Side-chain replacements in a minibinder directed at a Desulfobacterales adhesin

The starting design was a 94-residue helical minibinder that lay against its target, an adhesin from Desulfobacterales (possibly a single domain of it), mainly through its third helix. Every structure and binding outcome described here was computed, and none was measured.

Target sequence: MINVSKPAQEQVRMYFEGKEIAPIRIFLNSGGCGGPSLAMALDEKKDTDDVFTFDDIEYVIDKDLLEKAGPVDIDFEGTGFRLESGLKPTGGCTGCSGGTCGS

Starting binder sequence: SNYLLAPYGITRADARSIRRELRRLIRGVRAGDRSVTEAQFERLRRRLERMGAAVAAIAKDESDEAKYYKSEWFDMDVARNAAWRRFEAMKAAQ

Predicted structure:
């Protein structure tokens, strides 16, 4: 399940004013030594995605990633987006190079 | 690599520099700092526009490095838009 806060929805809506609306992909950023974290970018929908719509904006996420992340909460606090999930950041450099996230 | 966008004049150091400039302007607008100017926002807009063009050129690249630039650009451009709208509202209230 994905939840997008009202402030985040408003910022995304205002961002797309006067622009072609495009899906927003939520994905796992490998990151550095802080471990993997969720991030967002513009992208097209894929057959492997789950699609969630808030305020007529589509948020897409790979089905396997959503299963591992559990609930995803998206917020916006003036300096940018903040994504929280059930993924547990681990210390050290154990990101995607280790091949497993979550288990 | 750290240089995926280097042919477009964009490196990770450039992205970090843009982020620092953005954060400084955001703080100034939120504090009502009268030294914040349209020219500073225009400079930031041009830097992000150049980065956006470079990101568009790698749209089909799915490497972790490409994902870094795509997400950094989108996050910064959304934040810039929000700060600019707040800045315009402050000017209109004067």
């Amino acid at each position: 399940m994905i939840n997008v806060s009202k402030p985040a929805q408003e910022q995304v809506r205002m961002y797309f004013e006067g622009k072609e609306i495009a899906p927003i992909r939520i994905f796992l950023n490998s990151g550095g030594c802080g471990g993997p974290s969720l991030a967002m970018a513009l992208d097209e929908k894929k057959d492997t995605d789950d699609v969630f719509t808030f305020d007529d904006i589509e948020y897409v996420i790979d089905k396997d990633l959503l299963e591992k992340a559990g609930p995803v909460d998206i917020d916006f606090e003036g300096t940018g987006f903040r994504l929280e999930s059930g993924l547990k950041p681990t210390g050290g450099c154990t990101g995607c190079s280790g091949g497993t996230c979550g288990s | 690599s750290n240089y995926l966008l280097a042919p477009y004049g964009i490196t990770r150091a450039d992205a970090r520099s843009i982020r620092r400039e953005l954060r400084r302007l955001i703080r100034g607008v939120r504090a009502g700092d009268r030294s914040v100017t349209e020219a500073q926002f225009e400079r930031l807009r041009r830097r992000l526009e150049r980065m956006g063009a470079a990101v568009a050129a790698i749209a089909k690249d799915e490497s972790d490095e490409a994902k870094y630039y795509k997400s950094e650009w989108f996050d910064m451009d959304v934040a810039r838009n929000a700060a600019w709208r707040r800045f315009e509202a402050m000017k209109a209230a004067q």

Along that helix, Lys67 and Ser71 rested on target Phe27, while Trp73, Phe74, Val78, Asn81 and Ala82 covered a largely nonpolar surface that included target Tyr15, Leu42, Phe76 and Phe81. Binder Asp64, Asp75, Asp77 and Arg85 made hydrogen bonds, and Ile26 of the first helix met the target loop at Gly78 and Thr79. Each round introduced replacements into the best design so far, called the incumbent.

Round 1. Ser71Leu/Val78Tyr enlarged a serine that touched target Phe27 and a valine set among target Tyr15, Phe76 and Phe81. Per the model, the pair probably lowered affinity sharply, and the starting design was kept. Leu71 met target Asn29 and Ala39 instead, and Tyr78 added a hydrogen bond to target Gln11. However, the binder shifted: Ile26 left target Thr79, Phe74 left target Ile24, and Asp75 lost its hydrogen bond to the backbone of target Phe81. The added bulk likely displaced the helix, although neither replacement could be blamed separately.

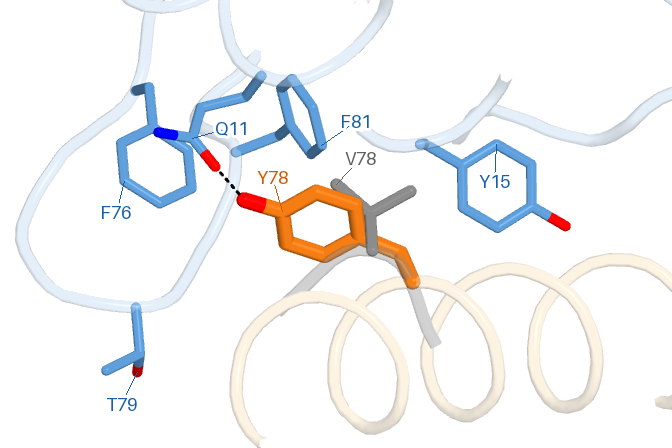
Val78Tyr with target Gln11, Tyr15, Phe76, Thr79 and Phe81, showing the old side chain in gray, the new one in orange and target residues in blue. In every panel, a dashed line is a polar contact in that particular model; the text follows the consensus of the predictions, so the two can differ.

Round 2. Ile58Val/Glu65Asp shortened side chains in the second and third helices, neither of which had a persistent target contact. In silico, the variant's affinity improved over the incumbent, and both replacements were carried forward. The new residues also stayed clear of the target, so contacts explained neither the gain nor which replacement supplied it.

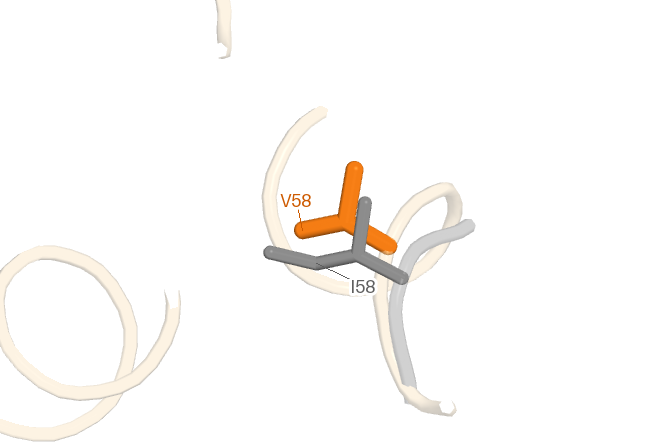
Ile58Val, with no target residue near enough to be drawn.

Round 3. Tyr68Trp enlarged a third-helix aromatic residue that had no regular contact with the target. For this variant, binding was predicted to deteriorate, and the incumbent stood. Trp68 only grazed target Asn29, while binder Ser71 gained a hydrogen bond to the backbone of target Met40. These changes did not account for the decline.

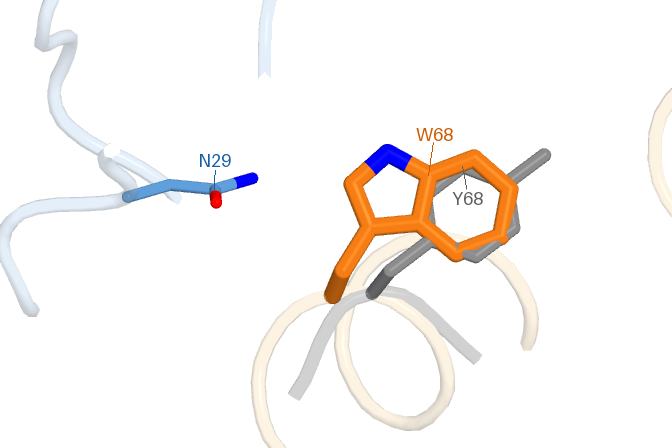
Tyr68Trp beside target Asn29.

Round 4. Asn81His replaced a third-helix amide that lay against target Tyr15. After this replacement, the binder showed a predicted gain in affinity, and the variant became the incumbent. His81 touched the same tyrosine. Its flat imidazole ring may have offered a better surface to the aromatic side chain while remaining polar enough for a partly exposed position.

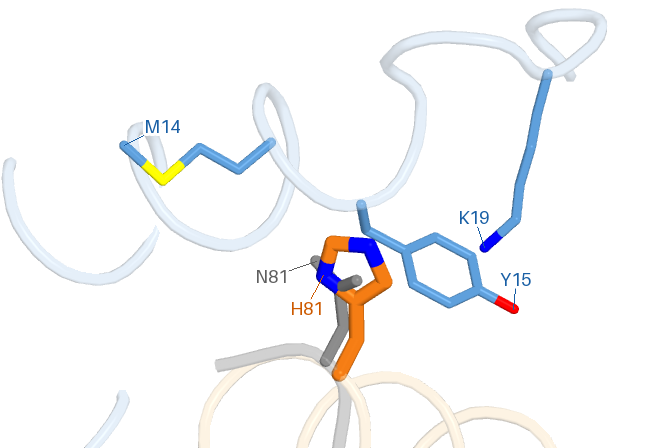
Asn81His with target Met14, Tyr15 and Lys19.

Round 5. Phe74Tyr added a hydroxyl to the ring at the center of the interface, which was surrounded by target Tyr15, Ile24, Met40, Ala41, Leu42 and Phe81. The modelled interface bound far worse, and Phe74 was retained. Tyr74 stayed in the pocket but lost target Ile24. Binder Arg85 lost a hydrogen bond it had been making to target Gln11, although Asp77 gained a salt bridge to target Lys19. Burying a hydroxyl among nonpolar groups probably cost more than the site could repay.

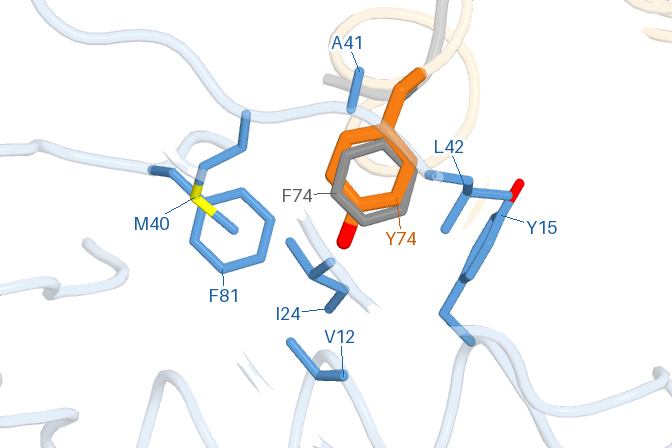
Phe74Tyr among target Val12, Tyr15, Ile24, Met40, Ala41, Leu42 and Phe81.

Round 6. Ala79Ser altered a third-helix residue that brushed target Phe76 and the loop from Gly78 to Gly80. The prediction flagged it as probably indistinguishable from the incumbent, and it was not adopted. Ser79 hydrogen-bonded to the backbone of target Thr79 and Gly80, binder Asp77 paired with target Lys19, and His81 reached target Met14. The new polar bonds may merely have replaced bonds to water.

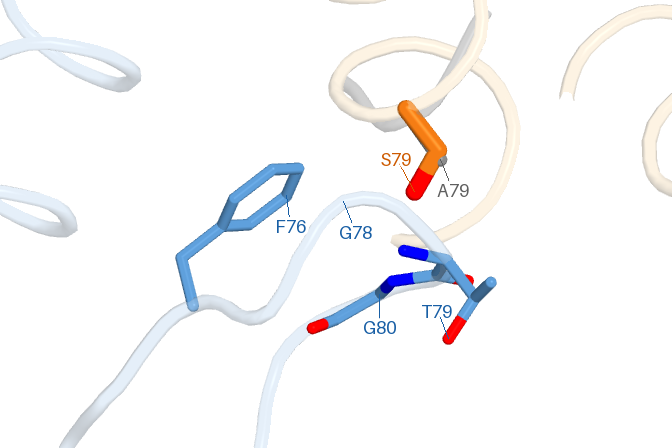
Ala79Ser with target Phe76, Gly78, Thr79 and Gly80.

Round 7. Ala56Glu/Ser71Ala changed a second-helix residue away from the interface and the serine against target Phe27. Per the model, the pair probably did not alter affinity, so neither was kept. Glu56 found no partner and Ala71 still touched Phe27, suggesting that this contact did not need the serine hydroxyl.

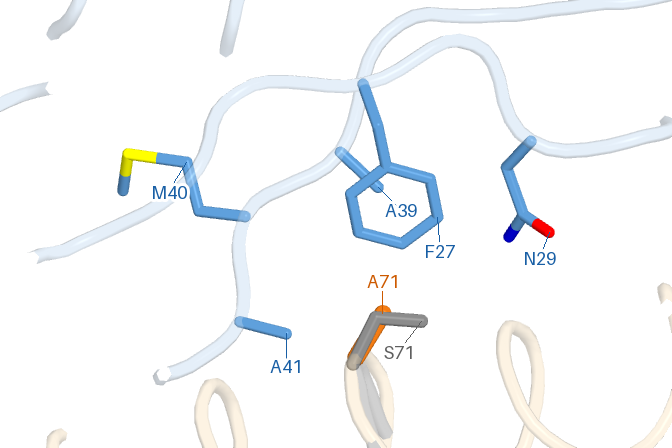
Ser71Ala with target Phe27, Asn29, Ala39, Met40 and Ala41.

Round 8. Tyr68Trp was tried again, now in the His81 background, where Tyr68 lightly touched target Asn29. In silico, affinity was on par with the incumbent, which remained in place. Trp68 made the same glancing contact. The contacts did not explain the difference from round 3, but in neither background did the larger ring find much target surface to cover.

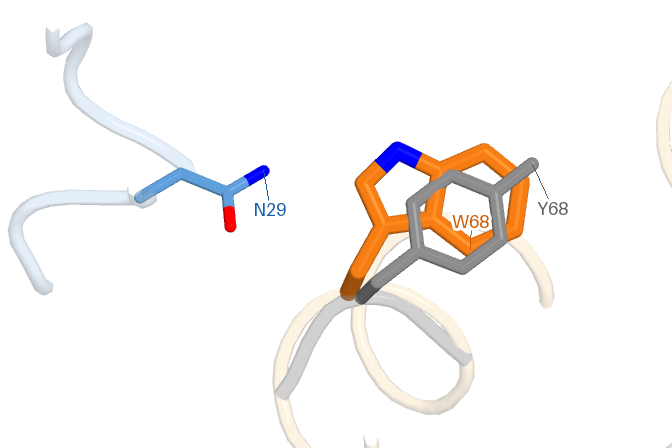
Tyr68Trp in the His81 background, beside target Asn29.

Round 9. Glu49Arg/Tyr68Trp reversed a second-helix charge that had no target partner and again enlarged the ring near target Asn29. Predicted binding persisted essentially unchanged, and the pair was set aside. Arg49 stayed out of contact and Trp68 remained marginal. Binder Ser71 gained a hydrogen bond to the backbone of target Met40 and His81 touched target Met14, without evident benefit.

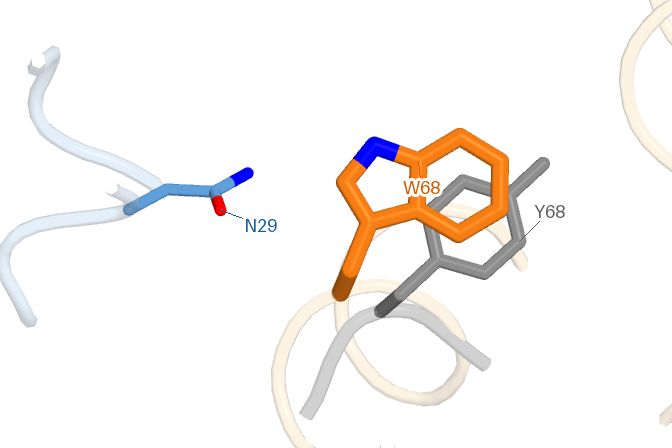
Tyr68Trp, from the Glu49Arg/Tyr68Trp variant, beside target Asn29.

Round 10. Lys70Gly removed a third-helix side chain that only skimmed target Ala41. After this replacement, the binder showed a computed loss in affinity, and Lys70 was kept. Gly70 was still in faint contact with Ala41, so the interface offered little explanation. Glycine favors helices poorly and may have loosened the one that carried most of the contacts.

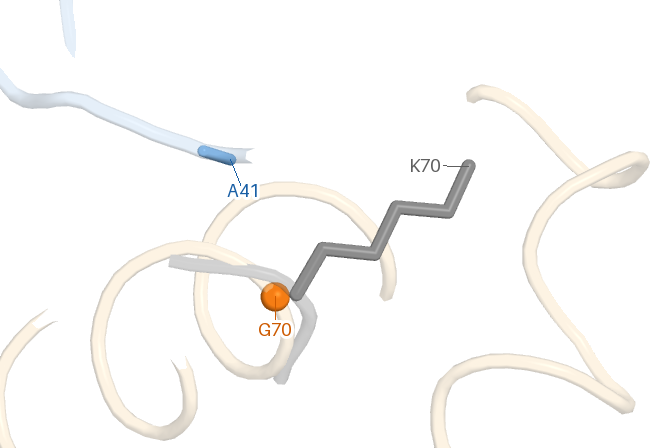
Lys70Gly beside target Ala41.

Round 11. Arg86Ser removed a positive charge late in the third helix, where the arginine had no lasting target contact. The modelled interface bound about as well as before, and the incumbent was unchanged. Ser86 likewise made no contact, consistent with a position outside the binding surface.

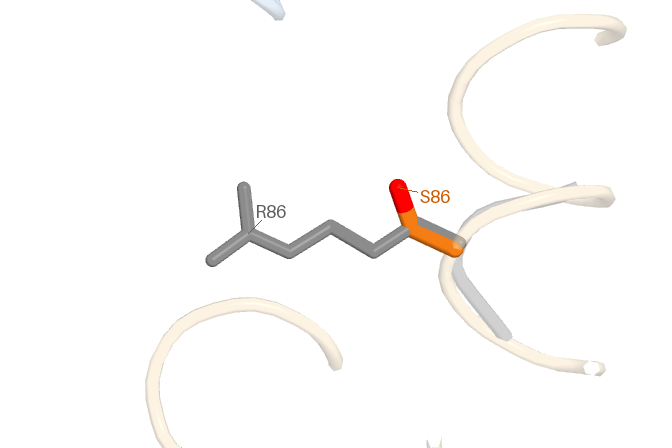
Arg86Ser, with no target residue within drawing range.

Round 12. Leu25Arg/Ser71Ala combined a change at a first-helix leucine that did not engage the target with another trimming of the serine on target Phe27. The variant was flagged as probably no different from the incumbent in predicted affinity and was not retained. Arg25 gained no partner, and Ala71 preserved the Phe27 contact. As in round 7, a small side chain appeared sufficient there.

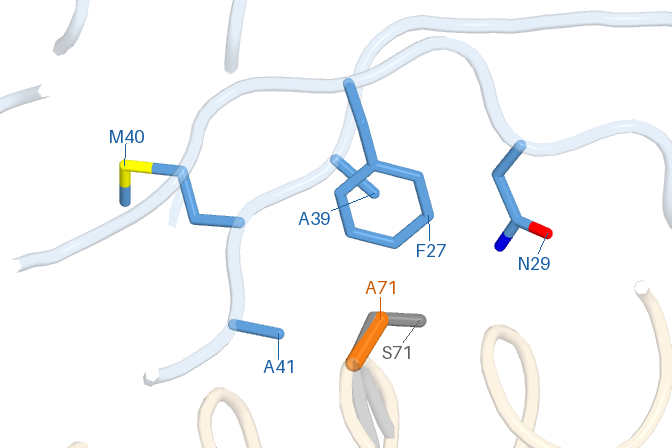
Ser71Ala, from the Leu25Arg/Ser71Ala variant, with target Phe27, Asn29, Ala39, Met40 and Ala41.

Round 13. Val78Ile added a single carbon to the valine nestled among target Tyr15, Phe76 and Phe81. Per the model, it probably lowered affinity, and valine stayed. Ile78 kept Tyr15 and Phe81 but lost Phe76. This aromatic cleft seemed closely matched to valine, an inference that also fitted the Tyr78-containing variant of round 1.

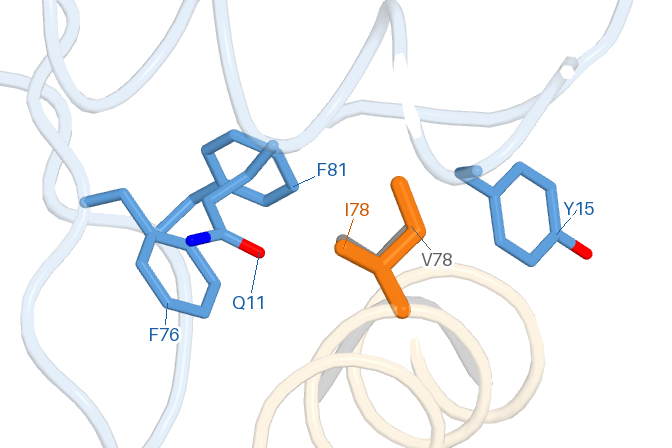
Val78Ile with target Gln11, Tyr15, Phe76 and Phe81.

Round 14. Asp77Phe replaced a third-helix carboxylate that both lay against and hydrogen-bonded to target Tyr15. In silico, affinity declined relative to the incumbent, and the replacement was dropped. Phe77 touched Tyr15 but could not form the hydrogen bond. Binder Trp73 moved from target Leu42 to Tyr15, Val78 reached target Gln11, and the contacts of Asp64 with target Ser30 and Phe74 with target Ile24 disappeared. The ring apparently both removed a polar anchor and disturbed its neighbors.

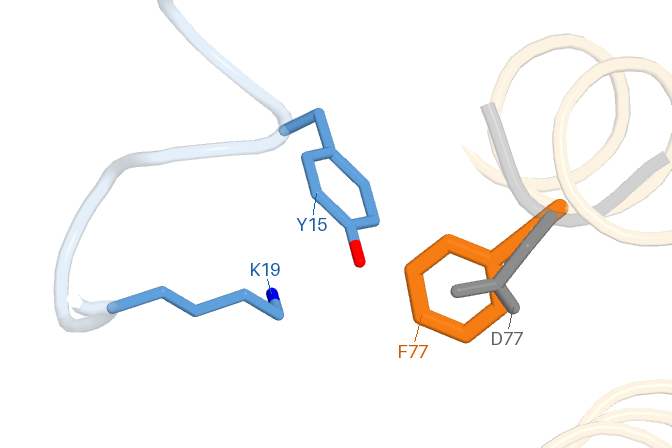
Asp77Phe with target Tyr15 and Lys19.

Round 15. Phe74Tyr/Arg85Gln changed the central pocket residue together with an arginine that hydrogen-bonded to target Gln11 and rested on target Met14. Binding was predicted to deteriorate greatly, and neither replacement was kept. Tyr74 retained all the pocket contacts this time, Gln85 kept Met14 but not the hydrogen bond, and His81 also reached Met14. The buried hydroxyl was again the likely cause; since Phe74Tyr alone had been so costly, the effect of Arg85Gln could not be judged.

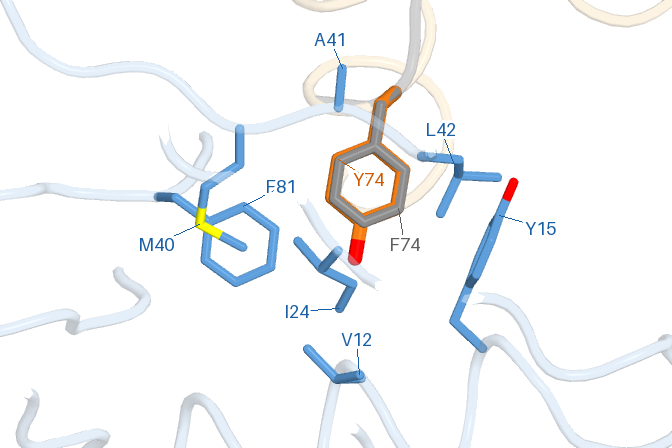
Phe74Tyr, from the Phe74Tyr/Arg85Gln variant, among target Val12, Tyr15, Ile24, Met40, Ala41, Leu42 and Phe81.

Round 16. Asp77Trp placed a still larger ring at the aspartate bonded to target Tyr15. After this replacement, the binder showed a large predicted loss in affinity, and Asp77 remained. Trp77 lay against Tyr15 without a hydrogen bond, and binder Arg85 lost its bond to target Gln11. New contacts of Trp73 with Tyr15 and Val78 with Gln11 did not compensate. Together with round 14, this suggested that the site preferred a compact hydrogen-bond acceptor to aromatic bulk.

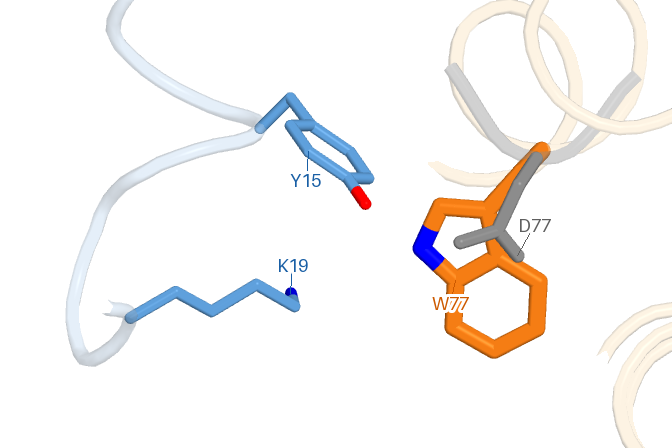
Asp77Trp with target Tyr15 and Lys19.

Round 17. Phe74Lys substituted a flexible, charged chain for the ring enclosed by target Tyr15, Ile24, Met40, Ala41, Leu42 and Phe81. The variant was predicted to bind far worse and was discarded. It could not be placed reliably on the target, so no new contacts were assigned. The nonpolar pocket was presumably unable to accommodate a charge.

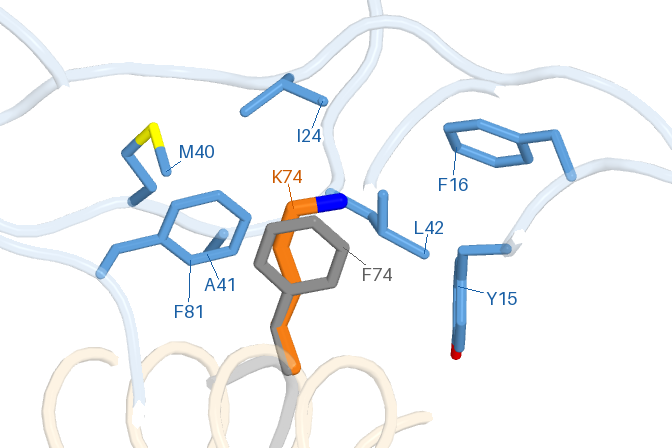
Phe74Lys, laid onto the incumbent's pose, with target Tyr15, Phe16, Ile24, Met40, Ala41, Leu42 and Phe81.

Round 18. Glu62Lys reversed the charge of a loop residue that formed a salt bridge with target Lys46 but also lay near target Asp43. The prediction flagged it as probably level with the incumbent, and Glu62 stayed. Lys62 made no sustained contact. Losing the attraction to Lys46 may have been offset by relieving the repulsion from Asp43.

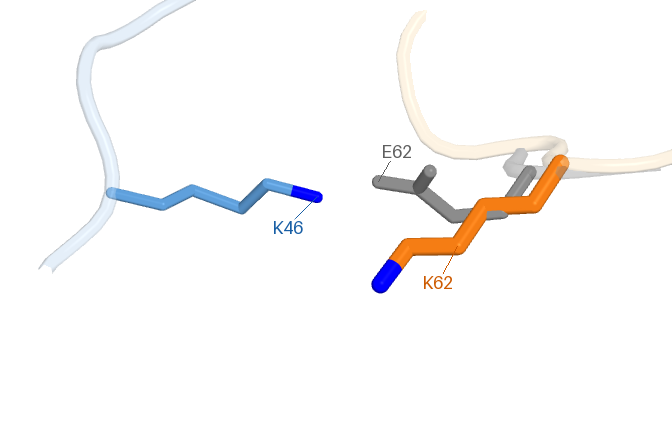
Glu62Lys beside target Lys46.

Round 19. Ile26Val shortened the first-helix residue that leaned on target Thr79. Per the model, it probably did not alter affinity, and it was not carried forward. Val26 touched target Gly78 and Thr79, while binder Arg23 reached Thr79 and Ala79 settled against target Phe76. This edge of the interface seemed able to adjust to either branched side chain.

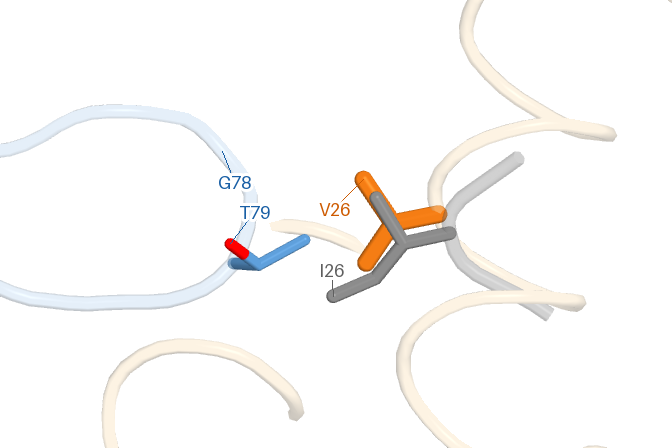
Ile26Val with target Gly78 and Thr79.

The best design overall was the round 4 incumbent, Ile58Val/Glu65Asp/Asn81His. Its predicted binding was far better than that of the starting design, and its interface was modelled with confidence.

Final binder sequence: SNYLLAPYGITRADARSIRRELRRLIRGVRAGDRSVTEAQFERLRRRLERMGAAVAAVAKDESDDAKYYKSEWFDMDVARHAAWRRFEAMKAAQ

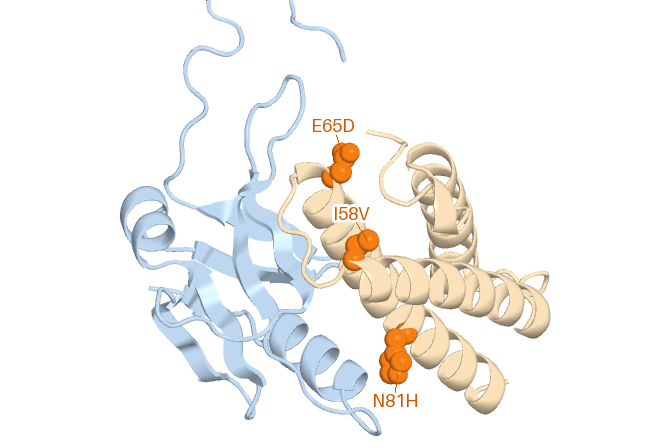
The whole final complex, with the target in pale blue, the binder in pale orange and the side chains that differ from the start as orange spheres.

Overall, the predictions favored an intact third helix fitted closely to the target's nonpolar surface. They favored phenylalanine at binder position 74, in the pocket bounded by target Tyr15, Ile24, Met40, Leu42 and Phe81, and a side chain no larger than valine at 78, among the target's aromatic rings. Target Tyr15 was best served by a hydrogen-bonding aspartate at binder position 77 and a histidine at 81. Small residues sufficed at binder position 71 against target Phe27, and the Val58/Asp65 pair helped for reasons the contacts did not reveal. Extra hydrogen bonds from position 79, tryptophan at 68 and peripheral charge changes brought no predicted gain. The predictions argued against a hydroxyl or charge at 74, added bulk at 78, aromatic rings at 77 and glycine within the binding helix at 70.